# Designing a nanobody against bleomycin resistance protein

The target is bleomycin resistance protein, whose family is known for sequestering the antibiotic bleomycin. The site spans several strands, a helix and nearby loops.

Target sequence: MERKSHLLKGIPVLASLNIKKTVDFYQTKLGFNRLGYLDDNYAVIARDNFVVHFWKCNDKIHPENTSCYVDVEDIDTLYKELKTFGVIHPNGTLKNHPYGMREFAILDLDGNLIKFGQEIEN

Starting nanobody: QVQLVESGGGLVQAGGSLRLSCAASGSTSSINSMGWYRQAPGKQRDFLAVIYRDGSTYYADSVKGRFTISRDNAKNTAYLQMNSLKVEDTAVYYCAAIINPLYIDLYWGQGTQVTVSS

Modelled complex:
Amino acid sequence: MERKSHLLKGIPVLASLNIKKTVDFYQTKLGFNRLGYLDDNYAVIARDNFVVHFWKCNDKIHPENTSCYVDVEDIDTLYKELKTFGVIHPNGTLKNHPYGMREFAILDLDGNLIKFGQEIEN
Amino acid sequence: QVQLVESGGGLVQAGGSLRLSCAASGSTSSINSMGWYRQAPGKQRDFLAVIYRDGSTYYADSVKGRFTISRDNAKNTAYLQMNSLKVEDTAVYYCAAIINPLYIDLYWGQGTQVTVSS
């Protein structure tokens, strides 16, 4: 019997200048309260269904040029939550876009860009 | 399938100590690491400590130096020794077992209440 391969999910791998500080930031500011693999050079953390990895880098060019996009349910509630921690990207406040998405963005402590989006109904 | 049962919670005076236990049963050979989390009323569940199969450990800053995680592989049990307890340590404490740490595929216990009085 011939087997078929399947891609299951994508997991972004972002860059970190200090793994411990990145984990603390994501836990306290972004609510990433589930912790998987962890050592001084690599971390795996999650919030809800979203899992993210971090590799330890030695140059800020890496996190400053790395980004990911996260599909969100109830983006308005998430925005209000994250706004209270002061992490919203100054040019990435919550708004509707002509391609049918409502979006905002944050920068983490090292400059990784995380974009959040929700499909606009009708 | 893995089942986790926490024990050792209770009422303790500030400055005191408690030792929590988490007994794992079922497919315990698949467990990569065991950890402790807590949830205070109205708060998110917060990470506290994790111990990996090789014995290495990691602690949240809020409990580093006061809490110690350990495990007894023969009994499939993880422990959390909590010293110098503060009122803000009051919470339900949860044990977690991680099977695949790259996807954070984990099992939770039912929780044990810890109450620290002043």

Structures and binding effects alike are computed, with nothing measured experimentally. Numbering is sequential along each chain, and residues belong to the binder unless marked as the target's. Each round modifies the parent sequence, the best design so far, which only an improvement replaces.

## The CDR3 and CDR2 contacts

Problem 1. Is proline 101 to methionine an improvement?

Solution. No, it is a predicted step backward. In CDR3, Pro101 rests against target Gly36 and Tyr37, sharing a backbone hydrogen bond with the latter. Methionine yields no reliable pose, perhaps because proline's ring shapes the loop.

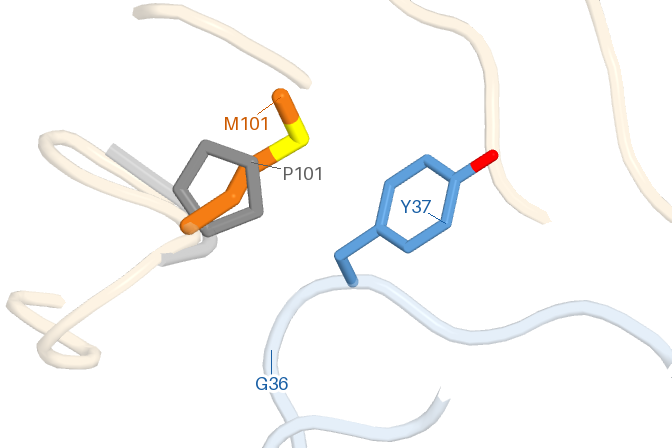
Proline 101 to methionine is shown by target Gly36 and Tyr37 (old side chain gray, new orange, target blue). These views use one predicted model apiece and draw its polar contacts as dashes; the text goes by what most predictions agree on, which may be fewer bonds.

Problem 2. Does tyrosine 58 to tryptophan qualify as a binding gain?

Solution. It does not; predicted binding is flat. This CDR2 position keeps target Leu38 and trades target Leu35 for Lys20 and Val23, apparently an even exchange.

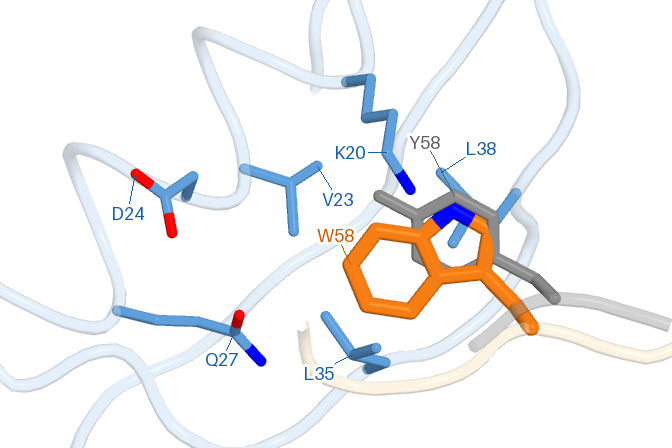
Tyrosine 58 to tryptophan appears with target Lys20, Val23, Leu35 and Leu38.

Problem 3. Does proline 101 to tyrosine, with isoleucine 104 to leucine, tighten binding?

Solution. No, modelled binding is weaker. Ile104 covers target Arg34 through Gly36 and Val44 through Ala46, whereas the variant has no dependable placement. Losing proline may again matter, but neither substitution is isolated.

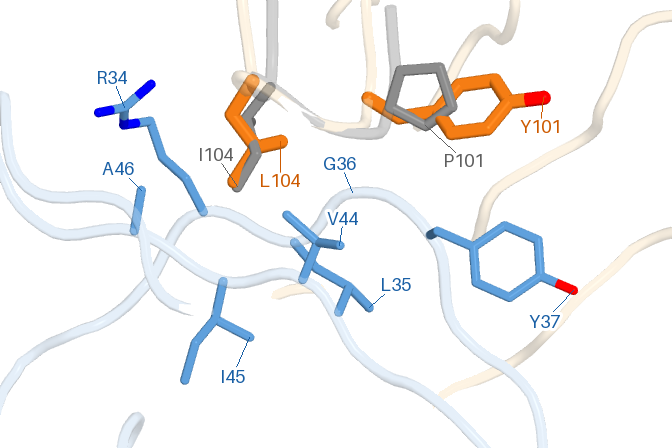
Proline 101 to tyrosine and isoleucine 104 to leucine appear with target Tyr37 and Val44.

Problem 4. Would isoleucine 98 to histidine, with isoleucine 104 to tyrosine, bind less well?

Solution. Yes, less well by prediction. Ile98 only grazes target Leu35 and Gly36, while Ile104 is closely surrounded. Tyrosine may be too bulky there, though the variant's uncertain pose leaves this open.

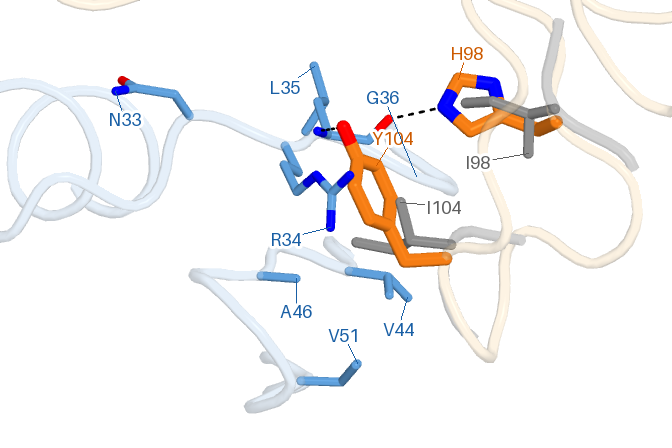
Isoleucine 98 to histidine and isoleucine 104 to tyrosine appear with target Leu35 and Val44.

Problem 5. Does leucine 102 to isoleucine, with tyrosine 103 to leucine, bring stronger binding?

Solution. Yes, stronger binding is predicted, and both enter the parent sequence. Ile102 keeps the backbone hydrogen bond to target His53 but shifts its packing to target Tyr37. Tyr103 lies against target Ile11, whereas Leu103 merely brushes target Ile11 and Val51. The pair may fit the strands better, but credit cannot be divided.

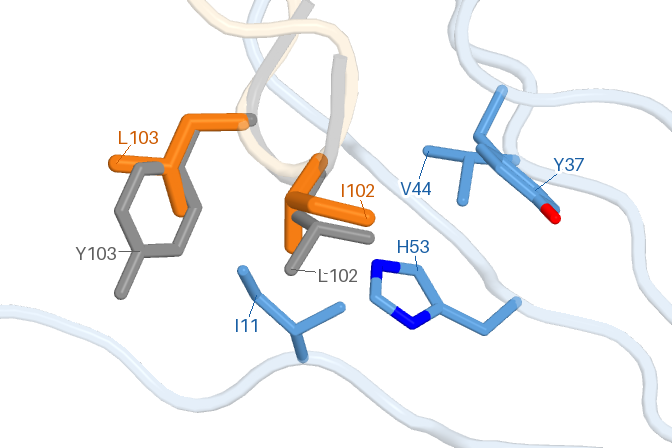
Leucine 102 to isoleucine and tyrosine 103 to leucine appear with target Ile11, Tyr37 and His53.

Problem 6. Is tyrosine 58 to leucine, with isoleucine 104 to leucine, an improvement?

Solution. No, the prediction is a step backward. Leu104 adds target Leu35 and Val51, while Leu58 loses target Val23 and Leu35. The added packing may not repay the loss of a broad ring.

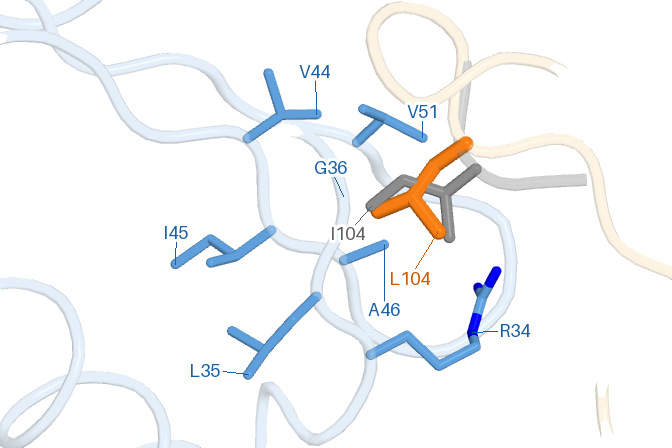
Isoleucine 104 to leucine appears with target Leu35, Val44 and Val51.

Problem 7. Does tyrosine 52 to serine, with leucine 103 to phenylalanine, qualify as a gain?

Solution. It does not; computed binding goes down. Phe103 contacts target Ile11, and hydrogen bonds form elsewhere, but Tyr58 and Ile102 lose some packing. Serine also gives up Tyr52's hydrogen bond to the target Gly36 backbone, probably for lack of reach.

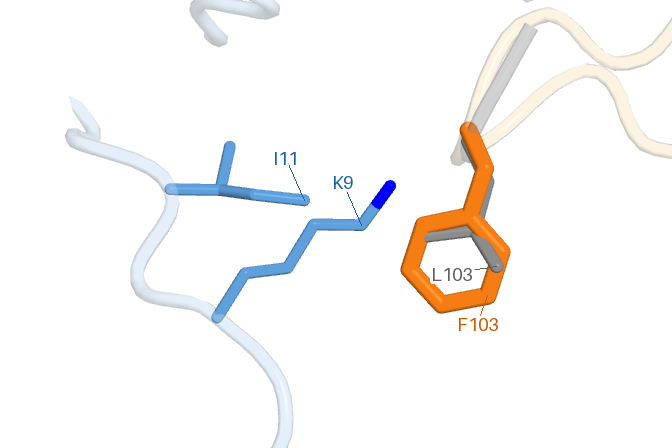
Leucine 103 to phenylalanine appears with target Lys9 and Ile11.

Problem 8. Does tyrosine 58 to leucine alone bind more tightly?

Solution. No, predicted binding is far weaker. Tyr58 spans target Val23, Leu35 and Leu38, and leucine gives no trustworthy pose, suggesting that a flat ring suits this surface. Why round 6 suffers less is unclear.

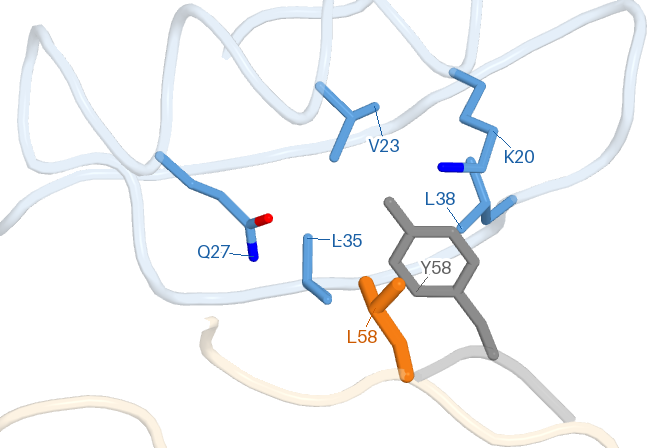
Tyrosine 58 to leucine appears with target Val23, Leu35 and Leu38.

Problem 9. Would proline 101 to arginine, with leucine 103 to arginine, bind less well?

Solution. Yes, much less well in the model. No convincing pose emerges. Two long, charged side chains probably suit the largely nonpolar surroundings of target Tyr37, Ile11 and Val51 poorly, and proline's rigidity is lost too.

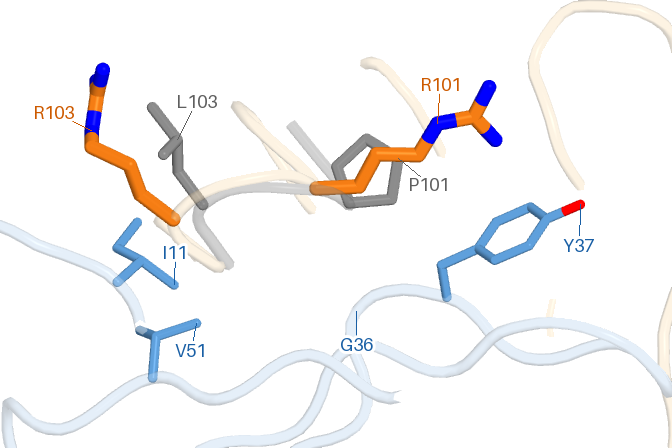
Proline 101 to arginine and leucine 103 to arginine appear with target Ile11 and Tyr37.

## CDR1 and its neighboring loops

Problem 10. Does serine 33 to glycine bring stronger binding?

Solution. Yes, far stronger binding is predicted, and Gly33 is kept. Neither residue makes steady target contact. Elsewhere, binder Tyr37 gains a hydrogen bond to the target Leu35 backbone, Phe47 meets target Gln27, and Tyr52 replaces Ile102 against target Tyr37. Removing a side chain may let its neighbors settle.

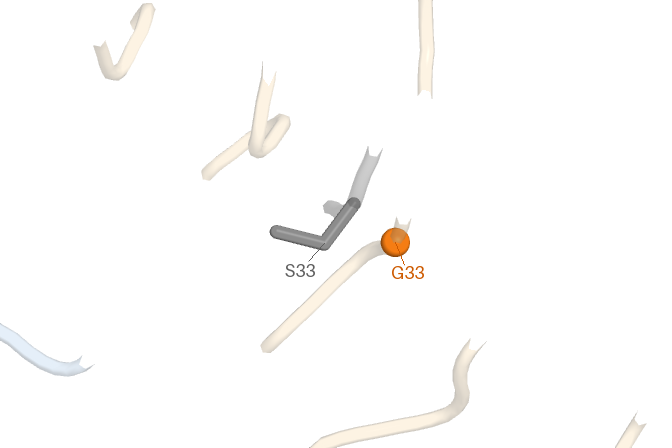
Serine 33 to glycine appears with no target residue near enough to draw.

Problem 11. Is isoleucine 102 to leucine an improvement?

Solution. No, it is predicted to be on par, so Ile102 stays. Leucine keeps the backbone hydrogen bond to target His53 and adds packing there. This reversal hints that position 103 drives round 5's gain, although the parent sequence now differs.

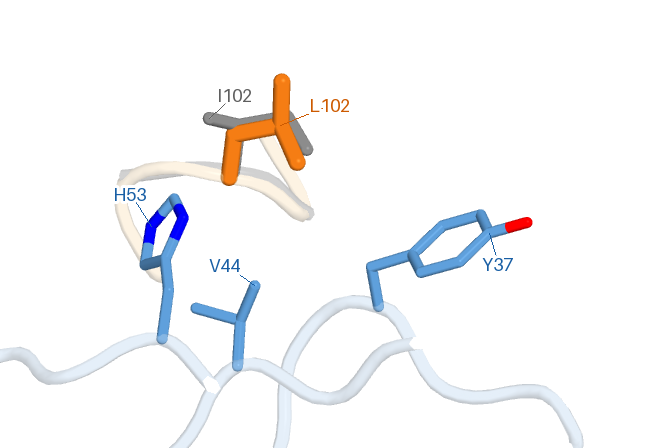
Isoleucine 102 to leucine appears with target Tyr37, Val44 and His53.

## Between the target's helix and strands

Problem 12. Does tyrosine 58 to histidine qualify as a gain?

Solution. It qualifies; predicted binding goes up, and His58 is carried forward. It retains packing with target Lys20 and Leu38 and adds a hydrogen bond to target Asp24. A compact polar ring plausibly suits this charged helix face.

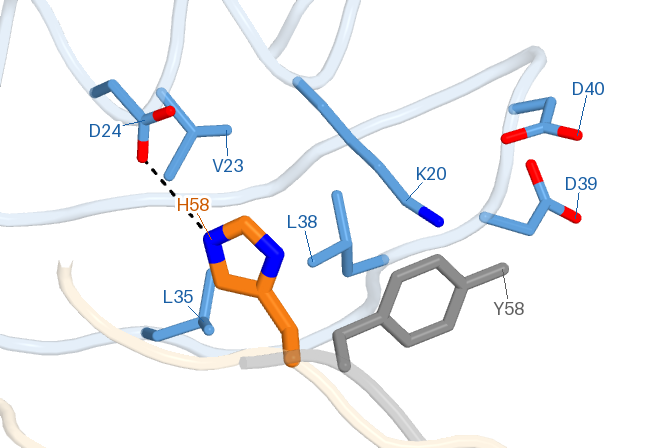
Tyrosine 58 to histidine appears with target Lys20, Asp24 and Leu38.

Problem 13. Does tyrosine 52 to asparagine bind more tightly?

Solution. No, computed binding is much weaker. Asparagine loses the hydrogen bond to target Gly36 and scarcely reaches target Leu38, while Lys64 approaches the like-charged target Lys20. Polarity apparently cannot replace tyrosine's length and ring.

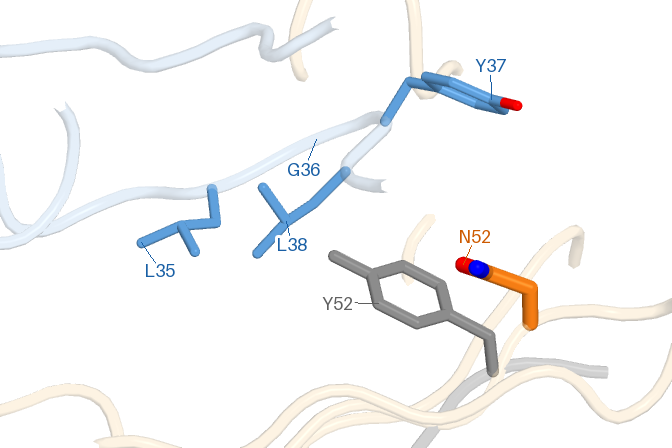
Tyrosine 52 to asparagine appears with target Gly36 and Leu38.

Problem 14. Would histidine 58 to tryptophan, with leucine 106 to lysine, bind less well?

Solution. Yes, far less well by prediction. The pose becomes uncertain. Leu106 lies against target Arg34, which could repel lysine, and tryptophan may forfeit the bond to target Asp24. Either could contribute.

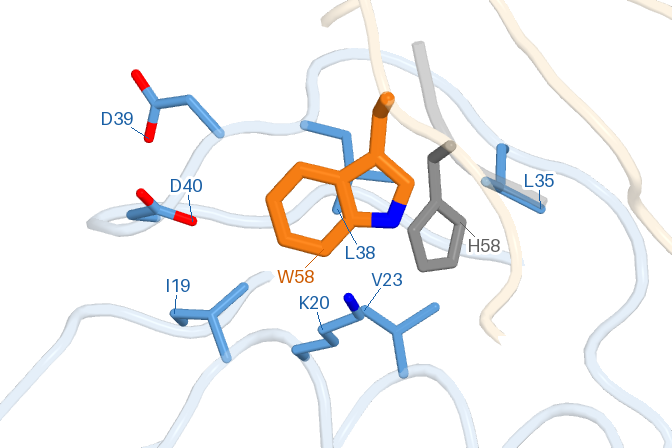
Histidine 58 to tryptophan appears with target Lys20, Val23 and Leu38.

## The face of the strands

Problem 15. Is tyrosine 52 to valine, with leucine 106 to phenylalanine, an improvement?

Solution. No, it is a large predicted step backward. Phe106 still meets target Arg34, but Val52 has no stable contact and His58 loses target Lys20. Round 13 makes the missing tyrosine the likelier cause.

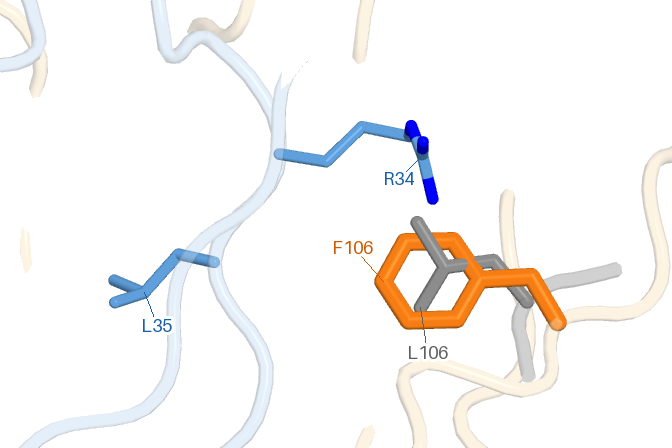
Leucine 106 to phenylalanine appears with target Arg34 and Leu35.

Problem 16. Does valine 50 to methionine, with isoleucine 102 to phenylalanine, qualify as a gain?

Solution. It does not; modelled binding falls. Position 50 only skims target Leu35 either way. Phe102 adds packing with target Tyr37, Tyr42, Val44 and His53, yet Phe47, Tyr52 and His58 each lose a contact. Extra bulk may displace the binder.

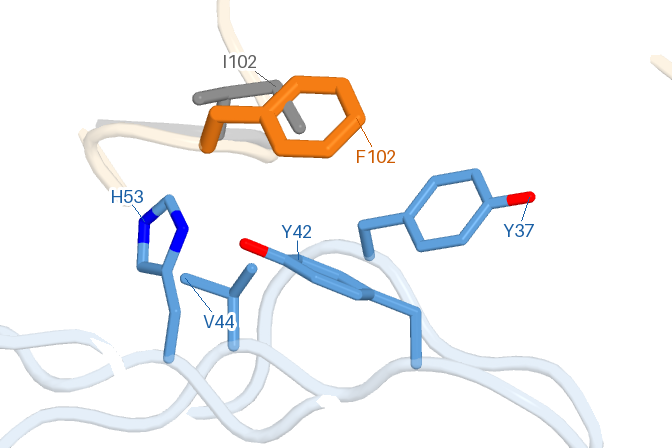
Isoleucine 102 to phenylalanine appears with target Tyr37, Tyr42, Val44 and His53.

Problem 17. Does isoleucine 104 to valine, with leucine 106 to methionine, tighten binding?

Solution. Yes, tighter binding is predicted, and both join the parent sequence. Val104 loses target Ile45 but keeps its other partners, while Met106 stays against target Arg34. The contacts do not explain the gain.

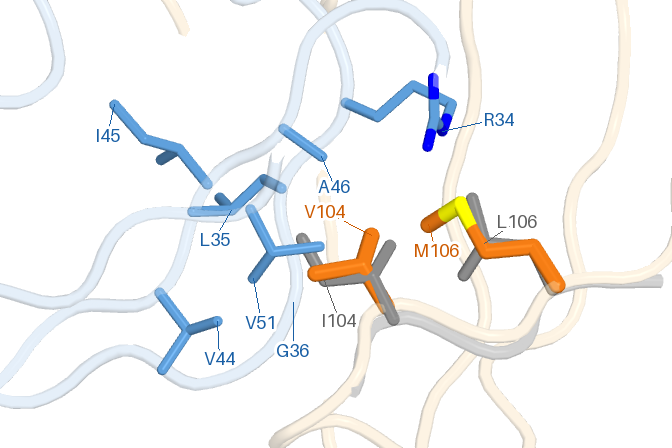
Isoleucine 104 to valine and leucine 106 to methionine appear with target Arg34, Val44 and Ile45.

Problem 18. Would leucine 103 to serine, with valine 104 to threonine, bind less well?

Solution. Yes, it is expected to bind less well. Ser103 no longer brushes target Ile11. Thr104 hydrogen bonds to target Arg34 and touches target Ile45 but loses target Gly36 and Val51. Burying hydroxyls against this greasy patch may be costly.

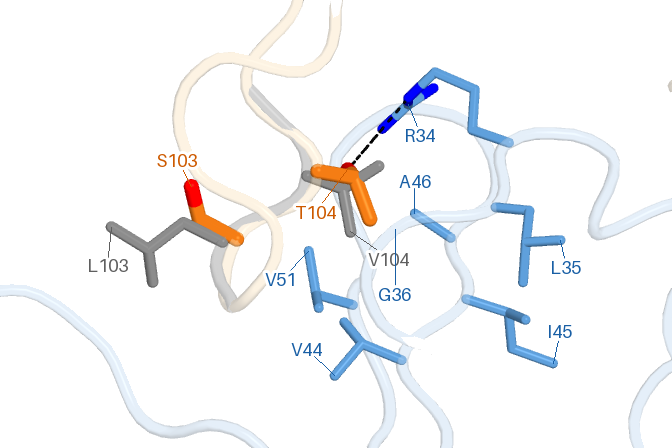
Leucine 103 to serine and valine 104 to threonine appear with target Arg34, Val44 and Val51.

## The whole interface

The best design, from round 17, is: QVQLVESGGGLVQAGGSLRLSCAASGSTSSINGMGWYRQAPGKQRDFLAVIYRDGSTHYADSVKGRFTISRDNAKNTAYLQMNSLKVEDTAVYYCAAIINPILVDMYWGQGTQVTVSS

It carries Gly33, His58, Ile102, Leu103, Val104 and Met106. Its interface is confidently modelled, and predicted binding is far better than at the start.

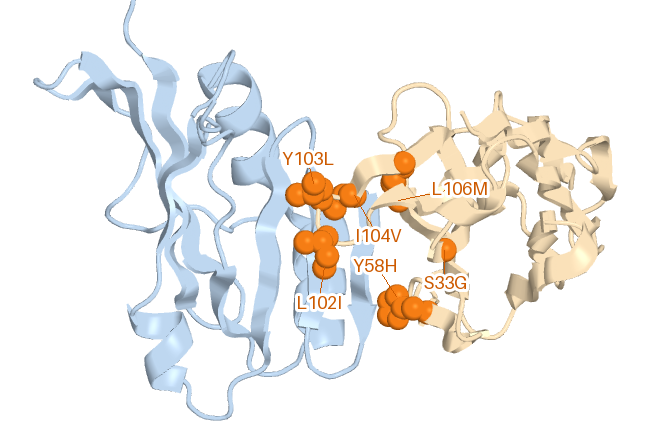
The final complex shows the target pale blue, the binder pale orange and the changed side chains as orange spheres.

The predictions favor a binder that grips the target's backbone from Gly36 to Leu38, using rigid Pro101 and long, hydrogen-bonding Tyr52. They prefer moderate nonpolar side chains at 102 through 104, with Val104 and Met106 against target Arg34, supported by framework Tyr37 and Trp108. They also favor glycine at 33 and a ring at 58, preferably histidine, although its bond to target Asp24 is absent from the final model.

They discourage shortening residue 52, replacing Pro101 or placing leucine at 58. Paired substitutions warn, less directly, against aromatic bulk at 102 or 104, hydroxyls in place of Leu103 and Val104, and added positive charge in CDR3.